Mutations in a minibinder against a cytochrome b5 heme-binding domain-containing protein

The target is cytochrome b5 heme-binding domain-containing protein, modelled with this sequence: MADPLASPRPHLQSTKSFDPRTPVALEKPKEDPISYEELQKHDGSDPNHPVWVAVKGTIFDVSRNNAYGQGGNYHVFAGKDPSRALAMSSLKPEDCVPDWSDLEDKHKTVLDEWYTFFSKRYNIVGKVSHEAKL

The starting minibinder is: QIYKPLTPDDRELLAKLERIDREVKQRGAEGEDPEQVDQYLSVAILFMYRLARRYNGYLYVYDRMAQ

A model of the two together, with the target as the first chain:
């Protein structure tokens, strides 16, 4: 079979790993149960609060990346569990919801890659808990 | 060589990612912390990689990002 003649620019082709260039010193992951309502308070609107993003229900402190803060291009994720949007490769606010259970397996693989991406860069604060449902 | 046009939703995503790439590279050139620039661009590039795979038309998407 003939390969396409198209060739991406070397800059994009050479990006095989999304690991940080320098290892990030991370704290031990915390397992504290945190309500979705509490997560929502960490959306960057209060400068005294760290900015949080949950992925697969695990809450990450993303404060060191200003893109999640007010006016940042990834602010749509702040204070939310946007697992569905990440799995779908979407920046739409309506996709920034936790439920990815009905998505195809290829999307779930993408979500796992995002989880790994976050886990190598950000401290884990806790996990989203829906205690009323246990 | 395979080419297909982007859906409206994916065109809108690509346009946003291209704007992010331009703005962040400009801030880097103006002296913004290289770690901030790298983290910002890494997210955008991961989105672009997934978009390119969806279309199997790497040239169109990759060429636009590589500027």
């Amino acid at each position: 079979m003939a390969d396409p003649l198209a060739s991406p620019r070397p800059h994009l082709q050479s990006t095989k790993s999304f690991d940080p260039r320098t290892p990030v010193a991370l704290e031990k992951p915390k397992e504290d149960p945190i309500s979705y309502e509490e997560l929502q308070k960490h959306d960057g609107s209060d400068p005294n609060h760290p900015v949080w993003v949950a992925v697969k229900g695990t809450i990450f402190d993303v404060s060191r990346n200003n893109a999640y803060g007010q006016g940042g291009n990834y602010h749509v994720f702040a204070g939310k569990d946007p697992s569905r949007a990440l799995a779908m490769s979407s920046l739409k606010p309506e996709d920034c919801v936790p439920d990815w259970s009905d998505l195809e397996d290829k999307h779930k693989t993408v979500l796992d890659e995002w989880y790994t991406f976050f886990s190598k860069r950000y401290n884990i604060v806790g996990k989203v808990s829906h205690e009323a449902k246990l | 060589q395979i080419y297909k046009p982007l859906t409206p939703d994916d065109r809108e995503l690509l346009a946003k990612l291209e704007r992010i790439d331009r703005e962040v590279k400009q801030r880097g050139a103006e002296g913004e912390d290289p770690e901030q620039v790298d983290q910002y661009l890494s997210v955008a590039i991961l989105f672009m990689y997934r978009l390119a795979r969806r279309y199997n038309g790497y040239l169109y998407v990759y060429d636009r990002m590589a500027q």

All structures and outcomes here are computed, so each verdict reflects how a predicted interface scores and none rests on a measured affinity.

1. What happens with glutamate in place of Phe47, in the binder's second helix? The design ranks lower than the start, which remains the running best. Phe47 nestles among the target's Phe77, Ser89, Leu91 and Trp114, whereas the glutamate version cannot be placed on the target with confidence. A charged carboxylate is costly to strip of water, and this largely nonpolar pocket probably offers little in return.

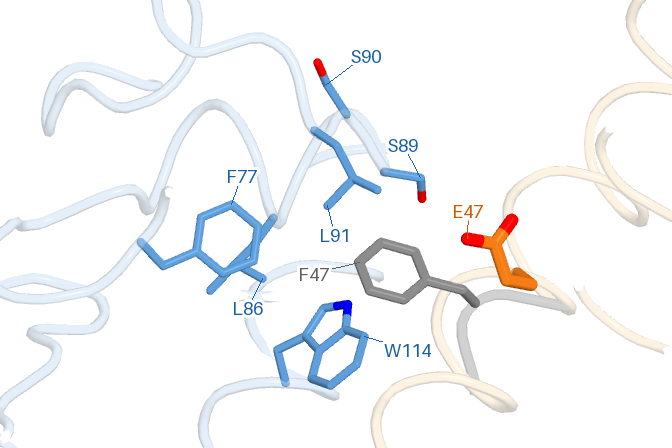
Glutamate (orange) in place of the binder's Phe47 (gray), with target residues in blue, including Phe77, Leu91 and Trp114. Dashes in these pictures mark polar contacts in a single prediction; the discussion ignores those that don't recur across predictions.

2. Does tyrosine in place of Gln1, at the binder's N-terminus, make a difference? The mutation is predicted to be neutral and is not kept. Glutamine has no lasting partner, while tyrosine rests against the target's Pro8. The binder also shifts, bringing its Arg64 near the like-charged target Arg21, which might offset any gain from the ring.

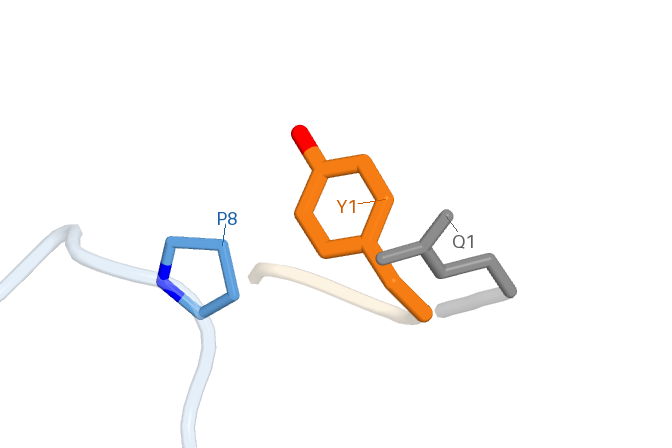
Tyrosine in place of Gln1 near target Pro8, with the old binder laid onto the new pose.

3. How about leucine in place of Val43, in the second helix? This is predicted to weaken binding, so valine stays. Val43 fits against the target's aromatic Tyr74, Trp114 and Phe117, and with leucine no reliable complex emerges. Both side chains are hydrophobic, which suggests that the trouble lies in leucine's greater length or different branching.

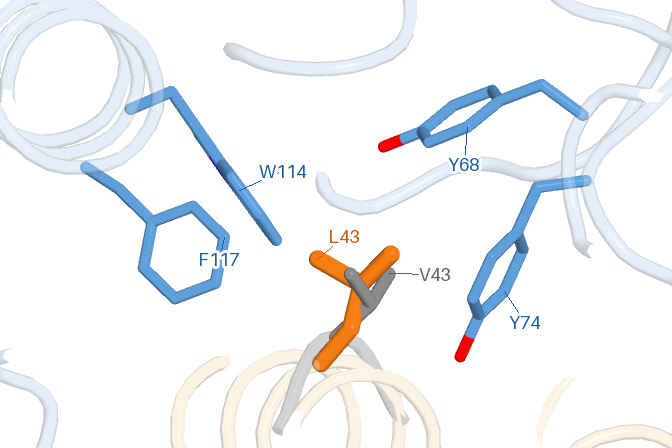
Leucine in place of Val43, with target Tyr68, Tyr74, Trp114 and Phe117.

4. What does glutamate in place of Gln67 do at the binder's C-terminus? The design ranks about level with the running best and is set aside. Although the binder settles differently, neither side chain holds a contact with the target, so the added charge presumably faces water.

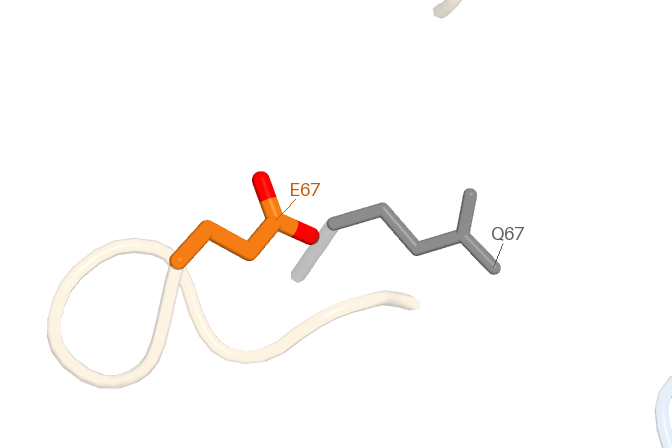
Glutamate in place of Gln67, with the old binder laid onto the new pose.

5. In the third helix, what comes of methionine in place of Tyr62? The score is essentially unchanged, and tyrosine is retained. Tyr62 only grazes the target's Pro8, and after a shift in pose methionine only grazes the target's Leu12. One marginal contact replaces another.

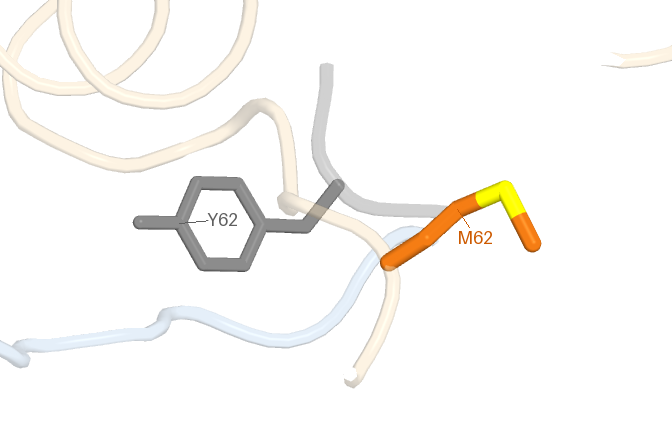
Methionine in place of Tyr62, with the old binder superimposed on the new pose.

6. And next door, with glutamate in place of Asp63? The effect is predicted to be neutral, leaving the running best as it is. Aspartate brushes the target's Ser7 and Arg9, while the longer acid finds no steady partner. The binder moves and its Glu35 loses a salt bridge to the target's Arg64, apparently at little cost.

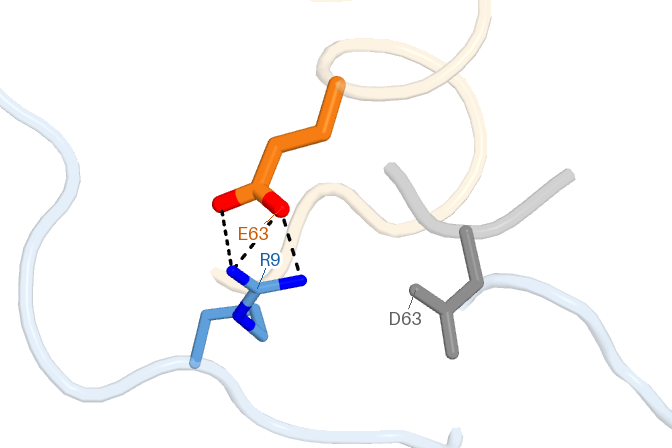
Glutamate in place of Asp63 near target Arg9, with the old binder laid onto the new pose.

7. How does the design fare with histidine in place of Phe47? It is inferior by the score and is dropped. Phenylalanine's packing against the target's Phe77, Ser89, Leu91 and Trp114 gives way to an uncertain placement of the binder. Histidine keeps a flat ring but is smaller and more polar, so a ring alone seems insufficient for this pocket.

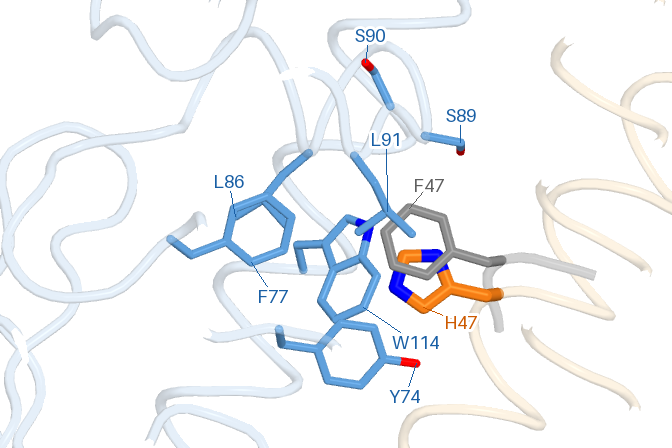
Histidine in place of Phe47, with target residues including Phe77, Leu91 and Trp114.

8. What follows from threonine in place of Arg54, late in the second helix? The mutation is predicted to be deleterious, and arginine stays. Arg54 only skims the target's Met88 and Ser89, yet the threonine design has no dependable bound arrangement. Such light contacts do not explain the result, though threonine's poorer fit to a helix may contribute.

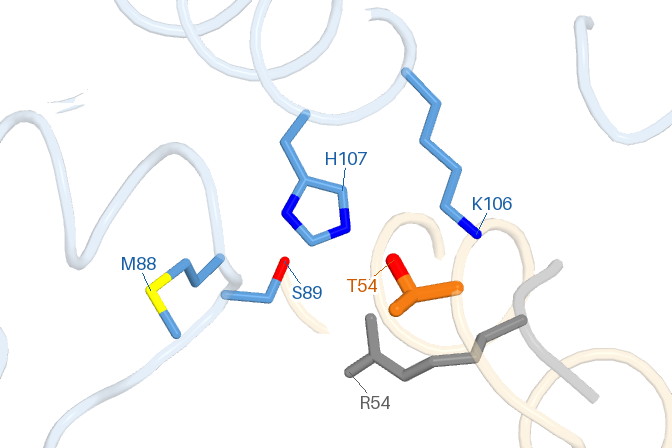
Threonine in place of Arg54, with target Met88, Ser89, Lys106 and His107.

9. Where does tryptophan in place of Tyr40, in the second helix, leave the design? It ranks lower and is not carried forward. Tyr40 lies against the target's Ala67, Asn73 and Tyr74, hydrogen bonding to Asn73's side chain and backbone and, through its own backbone, to Tyr74. With tryptophan the binding mode is unresolved. The bulkier ring lacks tyrosine's hydroxyl and probably cannot reproduce this mix of packing and polar contacts.

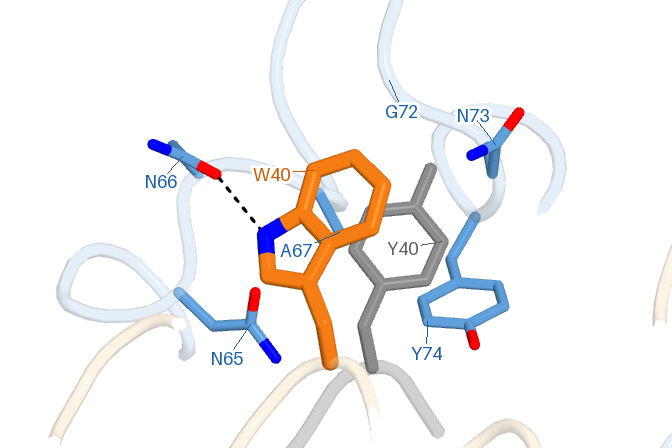
Tryptophan in place of Tyr40, with target residues including Ala67, Asn73 and Tyr74.

10. Turning to the first helix, what about serine in place of Ile20? This is predicted to diminish binding, so isoleucine remains. Ile20 leans on the target's Asn73 and Tyr74, the loop that the binder's Tyr40 also holds, and the serine design cannot be positioned reliably. A small polar side chain likely leaves that surface poorly covered.

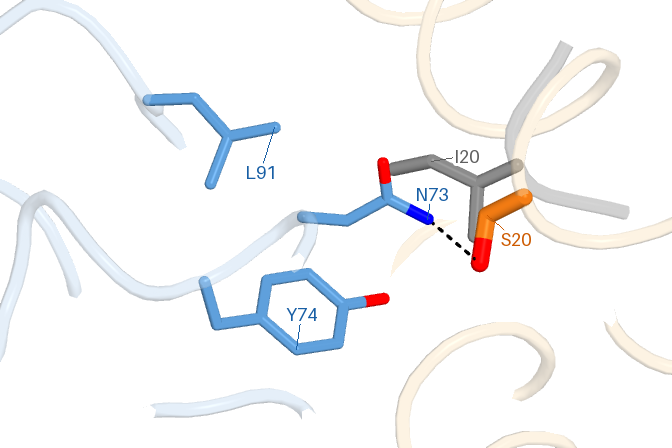
Serine in place of Ile20, with target Asn73, Tyr74 and Leu91.

11. Does aspartate in place of Gln67 change the picture at the C-terminus? The ranking hardly moves, and the start is still the running best. Like glutamine and glutamate, aspartate makes no persistent contact here. A shift in pose brings the binder's Leu13 against the target's Ser89, without evident benefit.

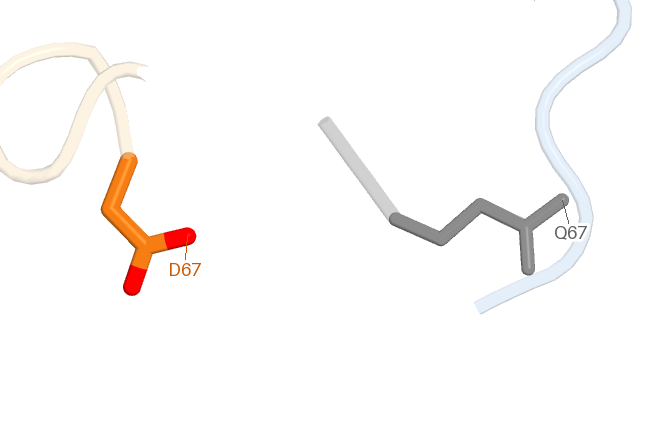
Aspartate in place of Gln67, with the old binder superimposed on the new pose.

12. What is the effect of valine in place of Phe47? The design ranks lower, and phenylalanine is kept. No trustworthy model of the complex results, and valine, though hydrophobic, is probably too short to span the target's Phe77, Ser89, Leu91 and Trp114. Taken with glutamate and histidine, it suggests that this pocket needs both size and nonpolar character.

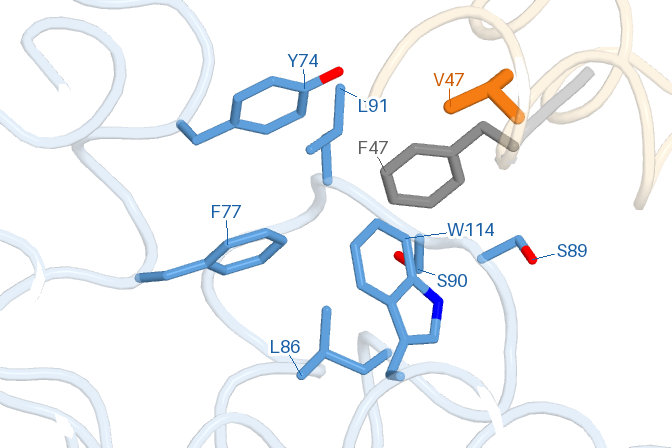
Valine in place of Phe47, with target residues including Phe77, Leu91 and Trp114.

13. One helical turn along, what does histidine in place of Arg50 bring? The design ranks far higher and becomes the running best. Arginine lies against the target's Val110 and Glu113, forming a salt bridge with the latter. Histidine keeps the Val110 contact, adds packing against the target's Trp114, and hydrogen bonds to both Glu113 and Trp114. As the pose shifts, the binder's Leu13 meets target Ser89 and its Arg54 hydrogen bonds to the backbone of target Met88, while its Tyr40 loses the backbone bond to target Tyr74. A compact polar ring seems well matched to a spot where an acid borders hydrophobic surface.

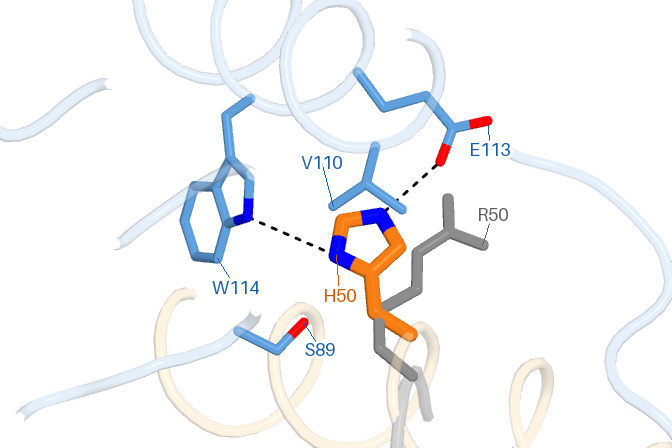
Histidine in place of Arg50, with target Ser89, Val110, Glu113 and Trp114.

14. With His50 now in the binder, how does methionine in place of Val43 compare? It is inferior to the running best by the score, so valine stays. Methionine retains valine's contacts with the target's Tyr74, Trp114 and Phe117 and also reaches Tyr68, but the backbone of the binder's Gln39 loses a hydrogen bond to target Asn65. As with leucine, a longer side chain may crowd the site. Touching more of the target need not mean fitting it better.

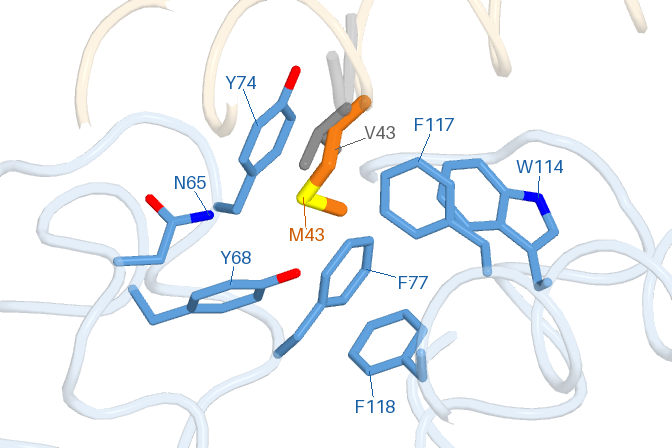
Methionine in place of Val43, with target residues including Tyr68, Tyr74, Trp114 and Phe117.

15. What about alanine in place of the neighbouring Ser42? This mutation is predicted to be neutral and is not adopted. Both small residues sit against the target's Phe117, so the hydroxyl appears dispensable. The binder also loses packing between its Asp38 and target Arg21 and between its Tyr49 and target Leu12, with no clear net penalty.

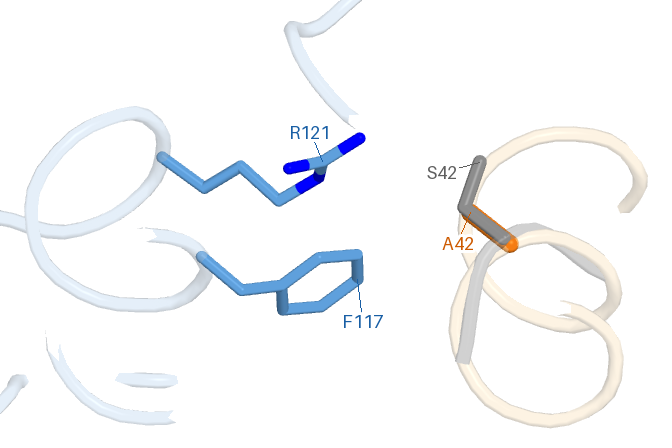
Alanine in place of Ser42, with target Phe117 and Arg121.

16. What happens with methionine in place of His50? It is predicted to weaken binding greatly, and histidine is retained. Methionine touches the target's Val110 and Glu113 but gives up histidine's packing against Trp114 and its hydrogen bonds to Glu113 and Trp114. Elsewhere the binder's Tyr40 gains contact with target Asn66, and its Tyr49 leaves target Leu12. Flexible arginine and methionine both fall well short of histidine, which points to the value of a ring that can also hydrogen bond.

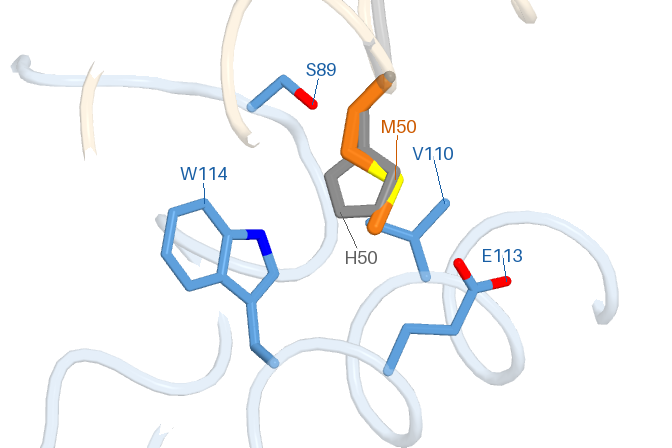
Methionine in place of His50, with target Ser89, Val110, Glu113 and Trp114.

17. Does reversing a charge matter, with glutamate in place of the binder's Arg64 in the third helix? The design scores about the same, and the running best stands. Neither residue engages the target steadily, which is probably why either charge is tolerated.

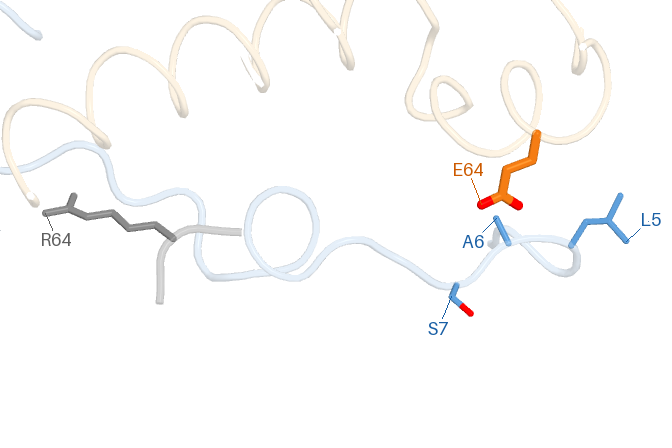
Glutamate in place of the binder's Arg64 near target Leu5, Ala6 and Ser7, with the old binder laid onto the new pose.

18. In the loop between the second and third helices, what does proline in place of Asn56 do? It is predicted to boost binding, and this design, which retains His50, becomes the running best. Neither asparagine nor proline keeps a contact with the target, but the pose changes. The binder's Tyr40 regains its backbone hydrogen bond to target Tyr74, and its Arg54 trades the bond to target Met88's backbone for one to Ser89. Meanwhile its Leu13 leaves target Leu91, and its His50 loses the hydrogen bond to target Trp114. These mixed exchanges do not by themselves explain the gain. Proline restricts the backbone and may help by stiffening the loop.

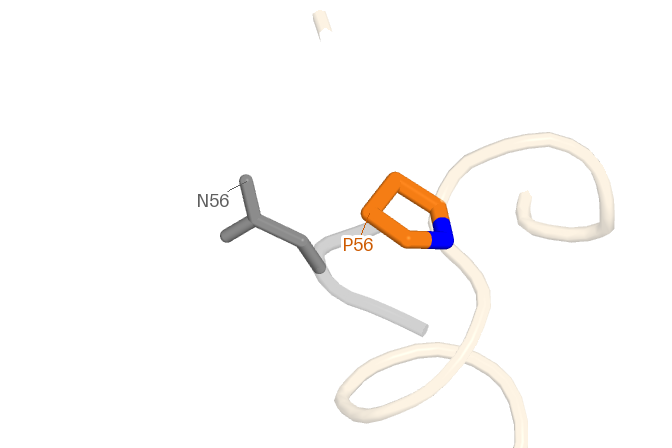
Proline in place of Asn56, with the old binder superimposed on the new pose.

19. How does arginine in place of Ala66, at the end of the third helix, turn out? It is predicted to be neutral and is left out. Alanine makes only glancing contact with the target's Arg21, and arginine finds no stable partner, so this position seems to contribute little.

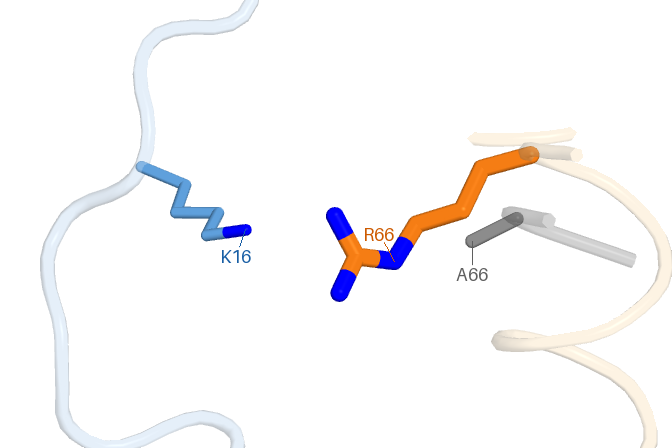
Arginine in place of Ala66, with target Lys16.

The best design overall has histidine in place of Arg50 and proline in place of Asn56. It ranks far higher than the start, and its interface is predicted with confidence. Its sequence is: QIYKPLTPDDRELLAKLERIDREVKQRGAEGEDPEQVDQYLSVAILFMYHLARRYPGYLYVYDRMAQ

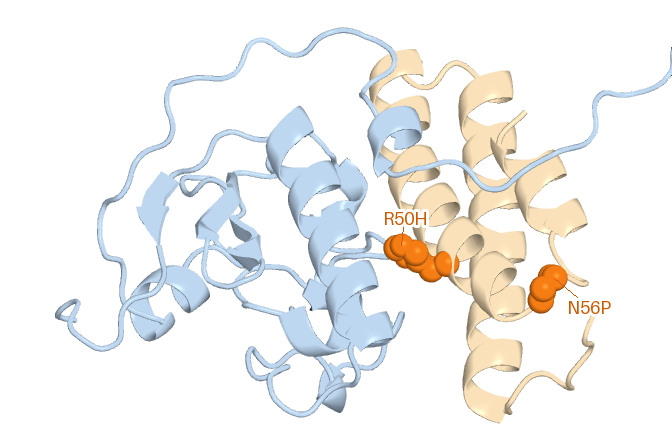
The whole final complex, with the target pale blue, the binder pale orange and the side chains that differ from the start as orange spheres.

What, then, does this target want from a binder? The predictions favor a second helix fitted closely to the target's aromatic surface of Tyr74, Phe77, Trp114 and Phe117. That means a large nonpolar ring at binder position 47, compact valine at 43 and histidine at 50, where it can pack against target Val110 and Trp114 while hydrogen bonding to Glu113. The binder's Tyr40 and hydrophobic Ile20 hold the target's loop at Asn73 and Tyr74. Arginine is preferred to threonine at binder position 54, and proline to asparagine at 56, the latter probably for indirect reasons. The modelled interface also includes packing by the binder's Leu46 and Tyr49, hydrogen bonds from its Gln36 and Gln39, and salt bridges from its Asp9, Glu35, Asp38 and Arg53, though no mutation tests these.

The predictions argue against a smaller or more polar residue at binder position 47, longer side chains at 43, tryptophan at 40, serine at 20, and arginine or methionine at 50. Serine and alanine serve about equally at 42, and the mutations tried at the termini and along the third helix make little difference.